Scientist: The target is a Rap1a immunity protein domain-containing protein from Granulicella tundricola, with this sequence: MAQTSGLGLYQSCQLTTKPENSLSENDHLRYVTCVVFVTAITMGYEMGTKTRCVAAGTTNTQLGIIVYKYLDDHPEMLNLDPGTLTIRAVRQAFPCPVKH

The starting design is a 91-residue minibinder: NSWFISEDRIKRQKEATDAAKRYIKKLLKGGTRESWKKILILLNLMLFLLSQMKDFFKEANGEDSEKFIKKVDKLKKRAKKLKKIAEKKLA

Co-folded model of the target and the binder:
Amino acid sequence: MAQTSGLGLYQSCQLTTKPENSLSENDHLRYVTCVVFVTAITMGYEMGTKTRCVAAGTTNTQLGIIVYKYLDDHPEMLNLDPGTLTIRAVRQAFPCPVKH
Amino acid sequence: NSWFISEDRIKRQKEATDAAKRYIKKLLKGGTRESWKKILILLNLMLFLLSQMKDFFKEANGEDSEKFIKKVDKLKKRAKKLKKIAEKKLA
């Protein structure tokens, strides 16, 4: 399952809500793709904007859950770019003040 | 300034790359076309993450940045080699 759309991201990140040891082989792939993808996008976003809005101690699994919940609340957005959706989910969970 | 201090970001980066590596090793035992498709997906994601990590360590230019960059480059080289193998298997 590739991260080519918000739907793929939604399906992959759903698995972060479950205990890792309960996952089938195919579900485990989805879990890992979610966690690697959202970690990479979040890091790129924070580095590009020079912000550190994600709370200290936040885990990869927590980021996956945050993304899943955002998408579950916004099914009309599932055709959108998964990187953009990850950023929106992270910004909603960890708002950064606009720097002036 | 606060974006340079991110011990938890470094931890998340390592955990994500390690998770991908562990699952790729498991998939290599399979030897099927489906396993190689999954390996390629994971390698592309891992290379994307590793490129972001390299850029992060270059900009942070903190203690041990060169050490981490060397580790990232080694992983990228191995991932690119395995990616070429996967592409041949799927051709």

How does it sit?

Colleague: All structures and binding effects here come from computer prediction, not laboratory measurement. The binder's first helix makes polar contacts with target Glu46 and the loop around Gly57. Its second lays hydrophobic side chains along the target's helical face, from Leu29 to Met47.

Scientist: Binder Arg9 forms a salt bridge with target Glu46 but lies against the like-charged Arg52. Would R9Y be expected to raise or lower binding?

Colleague: Lower it, most likely. Tyrosine hydrogen-bonds to target Glu46 and rests on Met43, while binder Arg12 takes over the salt bridge. A neutral ring seems a poor substitute for a positive charge here.

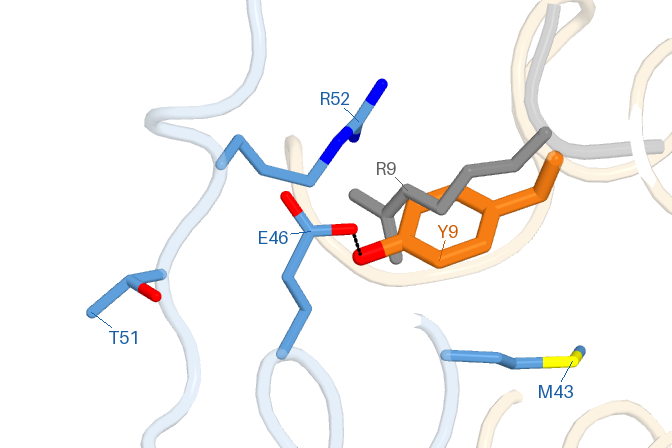
R9Y beside target Met43, Glu46 and Arg52, with the old side chain gray, the new one orange and target residues blue. Throughout, dashed lines are the polar contacts of just the one model drawn; a bond that most other predictions lack is treated as absent in the text.

Scientist: Binder Arg12 hydrogen-bonds to the target's Thr58 backbone and touches Thr59 and Asn60. Is R12M predicted to make the binder stickier?

Colleague: No, it is predicted to be about equally sticky, so the starting design remains our reference, the best so far. Methionine keeps a backbone hydrogen bond to target Asn60 and packs against Thr39, Thr58 and Leu63, perhaps offsetting the lost side-chain bond.

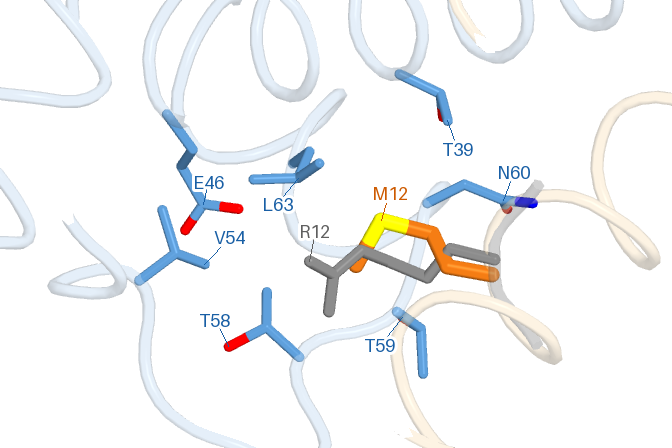
R12M with target Thr39, Thr58, Asn60 and Leu63.

Scientist: Binder Ile5 grazes target Arg52, and binder Asp8 hydrogen-bonds to the target's Gly57 backbone. Is I5K+D8T expected to keep, gain or lose binding?

Colleague: It is likely to lose a great deal. Threonine bonds to the target's Ala56 backbone instead, and binder Met53 leaves target Met43. Lysine only grazes target Arg52 but may be repelled by it. Either edit could be responsible.

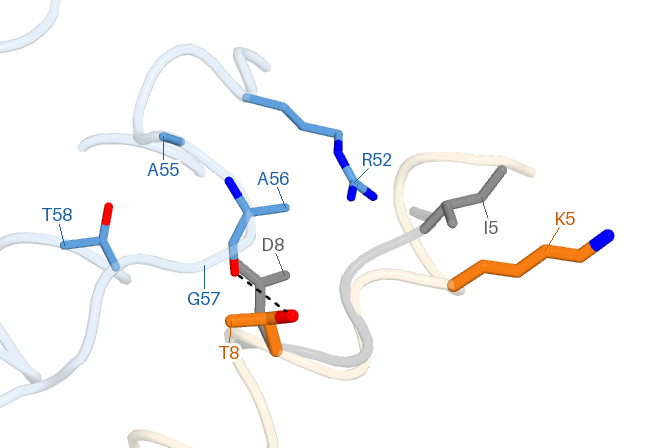
I5K+D8T near target Arg52, Ala56 and Gly57.

Scientist: Binder Glu59 forms a salt bridge with target Lys50. Is E59D predicted to raise or lower binding?

Colleague: Neither; it is expected to leave binding unchanged, and the reference stands. Aspartate keeps the bridge, so the shorter acid apparently reaches well enough.

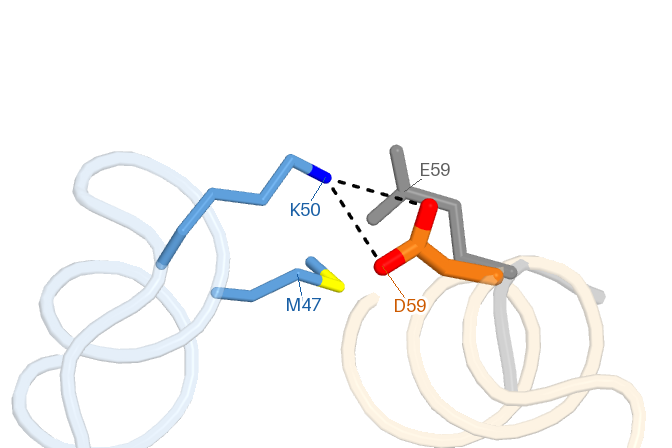
E59D with target Met47 and Lys50.

Scientist: Binder Phe48 rests on target Ala40 and Ile41. Is the F48Y design expected to be stickier?

Colleague: No, less sticky in the prediction. The ring keeps the same partners, so the contacts don't explain it, though a hydroxyl may be unwelcome on this nonpolar patch.

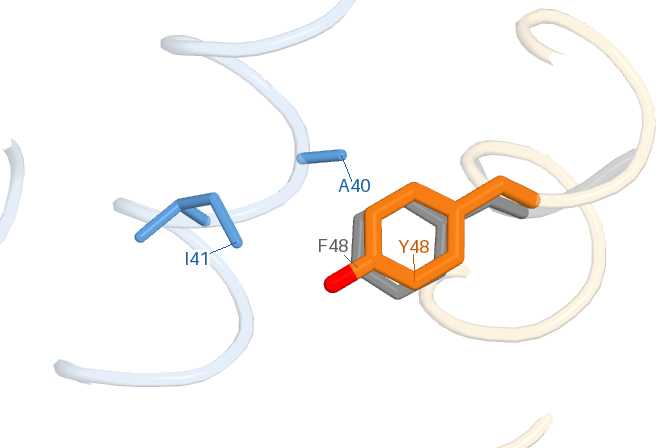
F48Y against target Ala40 and Ile41.

Scientist: Binder Gln52 only brushes target Ala40, Met43, Gly44 and Met47, while binder Phe56 leans on that Met47. Is Q52V+F56Y predicted to keep, gain or lose binding?

Colleague: It is likely to gain, and becomes the reference. Both new side chains pack against target Met43. Valine plausibly suits this greasy surface better than a polar amide, but this design cannot separate the two edits.

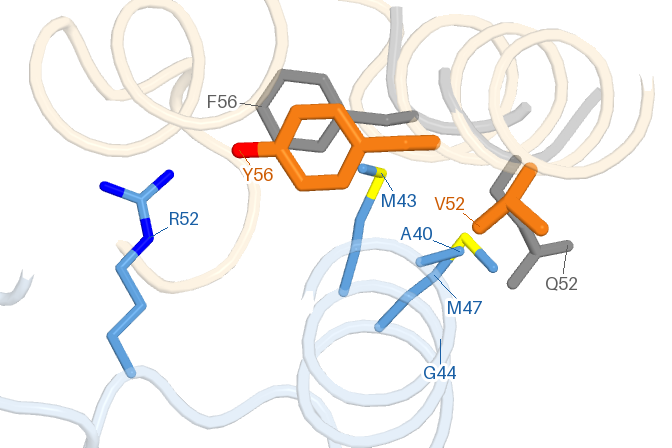
Q52V+F56Y with target Ala40, Met43, Gly44 and Met47.

Scientist: Binder Trp3 lies against target Lys50, and binder Tyr56 against target Met43. Which way would W3Y+Y56L move predicted binding?

Colleague: Sharply down, most likely. Tyr3 still meets target Lys50, and Leu56 touches target Met43 and Met47. The contacts offer little explanation, and shrinking either aromatic residue could be the cause.

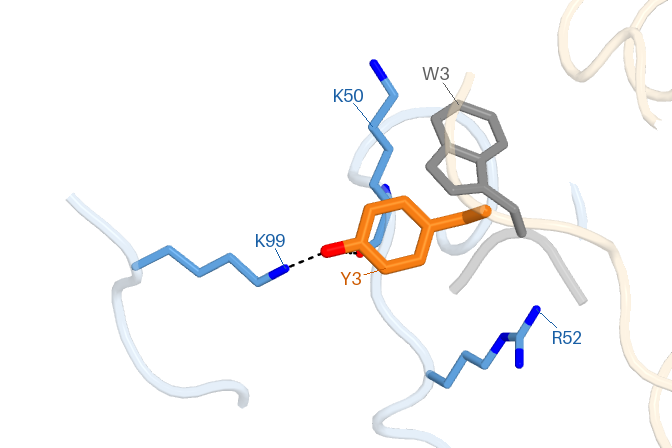
W3Y near target Lys50, Arg52 and Lys99.

Scientist: In this reference, binder Arg9 pairs with target Glu46 and hydrogen-bonds to the Val54 backbone. Is R9Y expected to make this version stickier?

Colleague: No, it is predicted to be far less sticky. Tyrosine lies on target Met43 and makes neither polar contact. Both backgrounds suggest that arginine's charge and hydrogen bonding matter here.

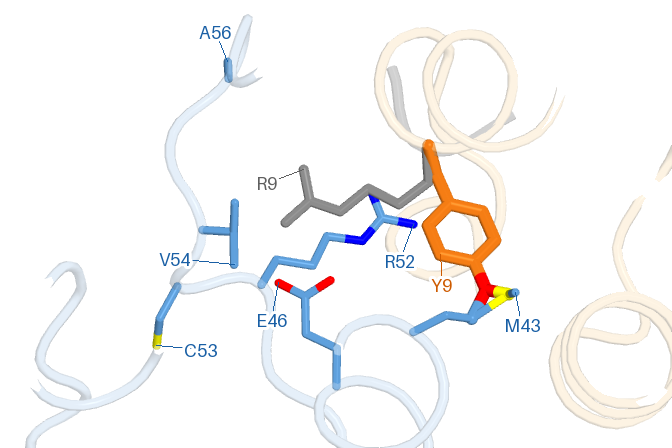
R9Y with target Met43, Glu46 and Val54.

Scientist: Binder Met46 has no consistent contact with the target. Would M46I be expected to keep, gain or lose binding?

Colleague: It is predicted to lose binding. Isoleucine makes no lasting contact either, so any effect is presumably indirect. Its branching near the backbone might disturb the binder's own helix or packing.

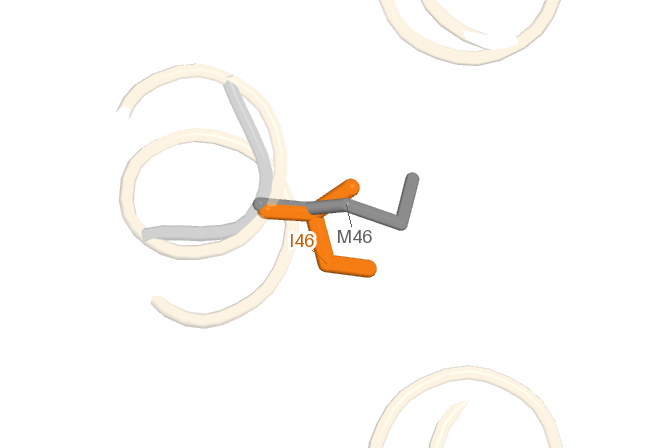
M46I, with no target residue close enough to draw.

Scientist: Binder Arg12 touches target Thr39 and Asn60 and hydrogen-bonds to the Thr58 backbone; binder Val52 sits on target Met43. Would R12H+V52I be expected to raise or lower binding?

Colleague: Lower it greatly, in all likelihood. Histidine keeps the hydrogen bonds but loses target Thr39, and isoleucine packs on target Ala40 instead of Met43. Histidine may lack the reach of arginine or methionine, or isoleucine may fit badly; neither is isolated.

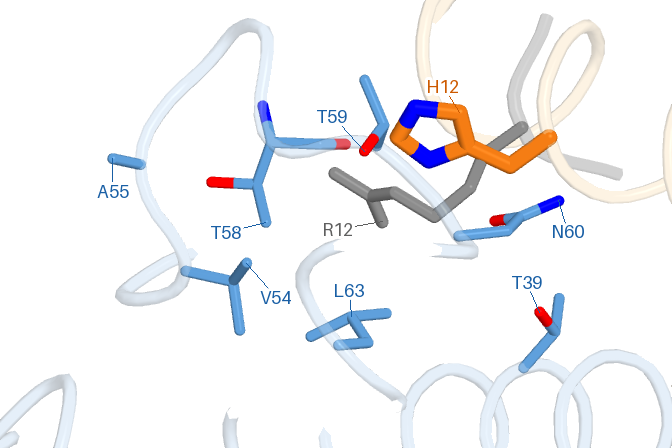
R12H with target Thr39, Thr58 and Asn60.

Scientist: Binder Phe4, in a loop, hydrogen-bonds through its backbone to target Arg52. Does F4D make the modelled binder stickier?

Colleague: Yes, stickier by prediction, and this is the new reference. The backbone bond stays, while target Met47 gains binder Trp3 and loses binder Asp55. A negative charge near target Arg52 may help, although no salt bridge appears.

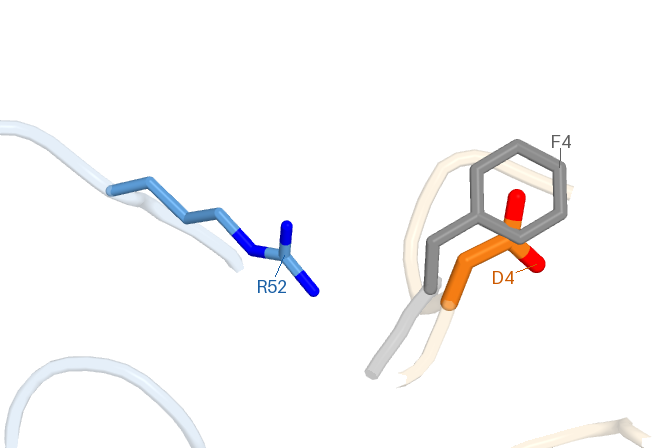
F4D beside target Arg52.

Scientist: Binder Tyr56 now covers target Met43 and Met47. Is Y56F expected to keep, gain or lose binding?

Colleague: It is likely to lose heavily. Phenylalanine touches both methionines, but binder Asp4 loses its backbone bond to target Arg52. The hydroxyl seems to matter, perhaps indirectly, which suggests tyrosine contributes to the gain from Q52V+F56Y.

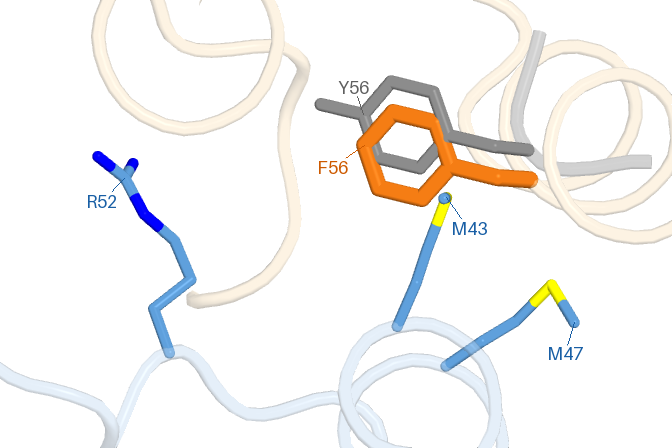
Y56F with target Met43, Met47 and Arg52.

Scientist: Binder Ile5 still makes only glancing contact with target Arg52. Is I5F predicted to raise or lower binding?

Colleague: Lower it substantially, most likely. Phenylalanine hardly reaches that arginine either, so the contacts leave the drop unexplained. Isoleucine may help shape the binder's loop, which would also fit the I5K+D8T result.

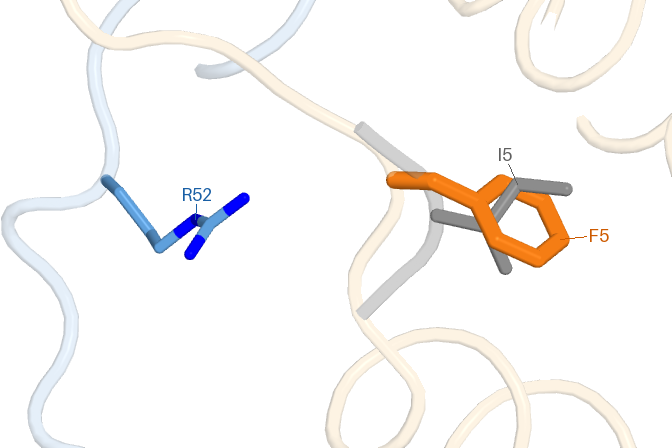
I5F near target Arg52.

Scientist: Binder Tyr23 hydrogen-bonds to the target's Glu25 backbone and rests on His28 and Leu29. Is the Y23L design expected to be stickier?

Colleague: Yes, it is predicted to be stickier, and becomes the reference. Leucine gives up the hydrogen bond, keeps target His28 and Leu29, and adds Val32. Binder Leu27 and Lys38 now pack against target Glu25, so the smaller side chain may let the surfaces settle closer.

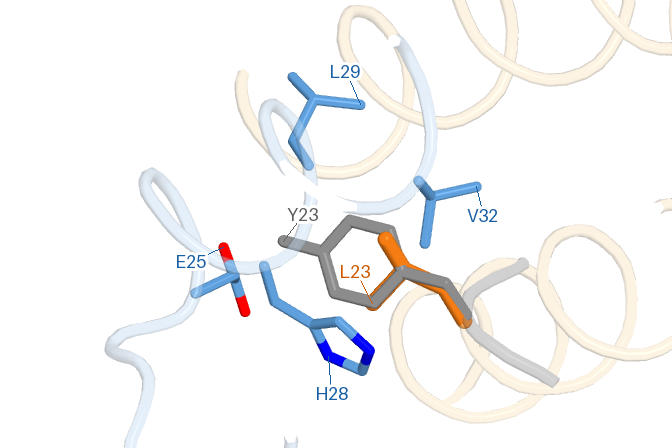
Y23L with target Glu25, His28, Leu29 and Val32.

Scientist: Binder Lys38 forms a salt bridge with target Glu25, hydrogen-bonds to Asn26 and touches Leu29. Is K38R predicted to keep, gain or lose binding?

Colleague: It is likely to keep it, leaving the reference in place. Arginine retains the bridge and packing without the bond to target Asn26, so either long, positive side chain seems to serve.

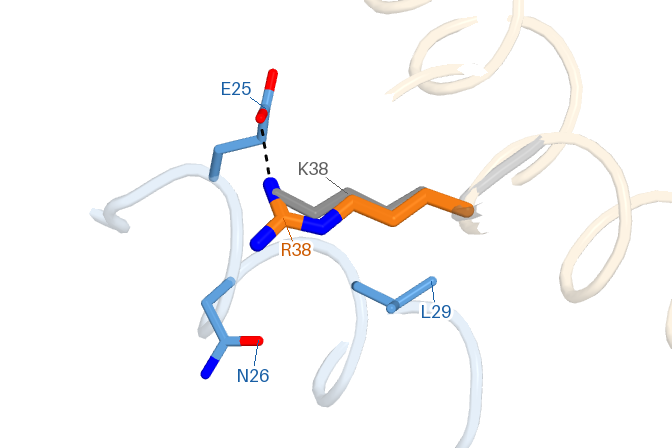
K38R with target Glu25, Asn26 and Leu29.

Scientist: Binder Ala16 sits against target Thr39, and binder Phe48 against target Met1, Ala40 and Ile41. Would A16N+F48L be expected to raise or lower binding?

Colleague: Most likely lower it a great deal. Asparagine hydrogen-bonds to target Thr39 and Asn60, but leucine loses the ring's partners and merely skims target Phe37. Lost packing at 48, crowding at 16, or both could be responsible.

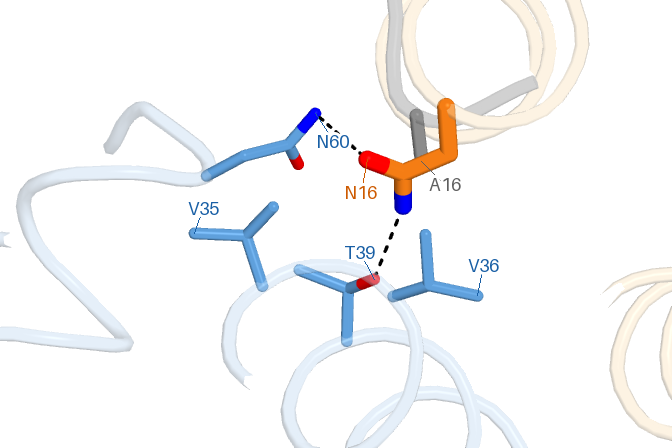
A16N with target Val36, Thr39 and Asn60.

Scientist: Again taking binder Ala16, against target Thr39, is A16M alone predicted to make the binder stickier?

Colleague: No, the prediction is less sticky. Methionine packs on target Val36 instead, and binder Trp3, Asp4 and Asp8 lose contacts. As may happen with asparagine, the added bulk probably nudges the first helix out of place.

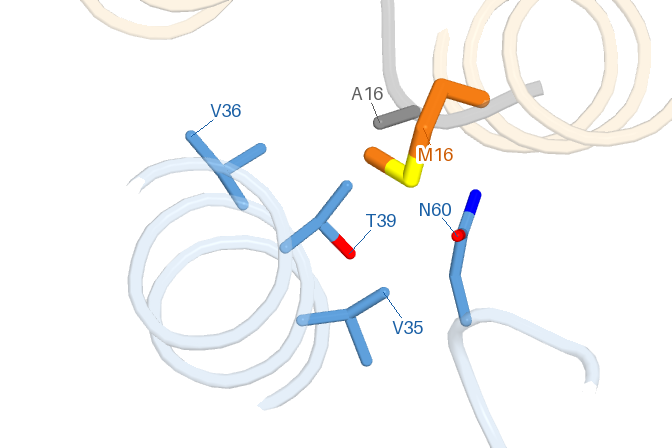
A16M with target Val36, Thr39 and Asn60.

Scientist: Binder Leu42 packs against target Leu29 and Val32. Is L42S expected to keep, gain or lose binding?

Colleague: It is likely to keep it, so the reference stays. The binder shifts, however. Serine meets target Val36, binder Trp3 and Asp4 lose contacts, and binder Glu15 bonds to the target's Asn60 backbone. New contacts may offset the losses, so leucine is not necessarily idle.

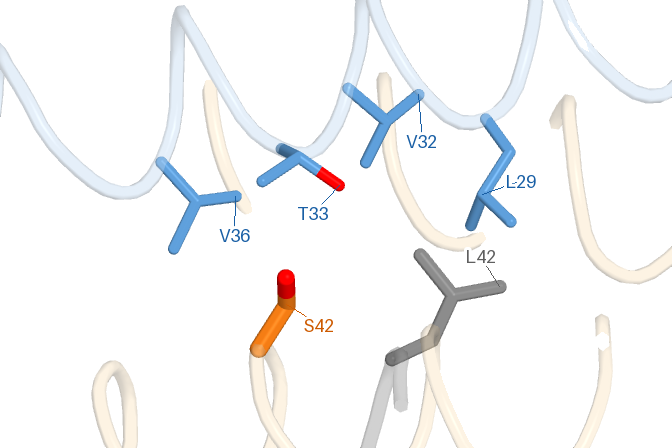
L42S with target Leu29, Val32, Thr33 and Val36.

Scientist: Which design is best overall?

Colleague: The one carrying F4D+Y23L+Q52V+F56Y. It is predicted to bind far better than the start, with a confidently modelled interface. Its sequence is: NSWDISEDRIKRQKEATDAAKRLIKKLLKGGTRESWKKILILLNLMLFLLSVMKDYFKEANGEDSEKFIKKVDKLKKRAKKLKKIAEKKLA

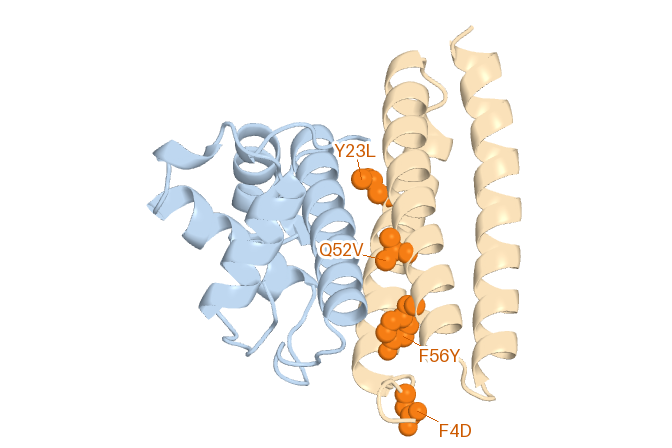
The whole final complex, with the target pale blue, the binder pale orange and side chains that differ from the start as orange spheres.

Scientist: What does this target want from a binder?

Colleague: The predictions favor hydrophobic coverage of its helical face: binder Leu23 on target Leu29 and Val32, binder Phe48 on target Ala40 and Ile41, and binder Val52 and Tyr56 over target Met43. Binder Leu45, Leu49 and Met53 extend that surface but are untested.

Around it, they favor binder Arg9 facing target Glu46, aspartate at binder position 4 near target Arg52, and lysine or arginine at binder position 38 facing target Glu25. Within the binder, position 12 accepts a long, flexible arginine or methionine, 16 does best small, and Ile5 and Met46 are worth keeping despite little direct contact.

They argue against tyrosine at 9, bulk at 16, adding a hydroxyl at 48 and removing the one at 56.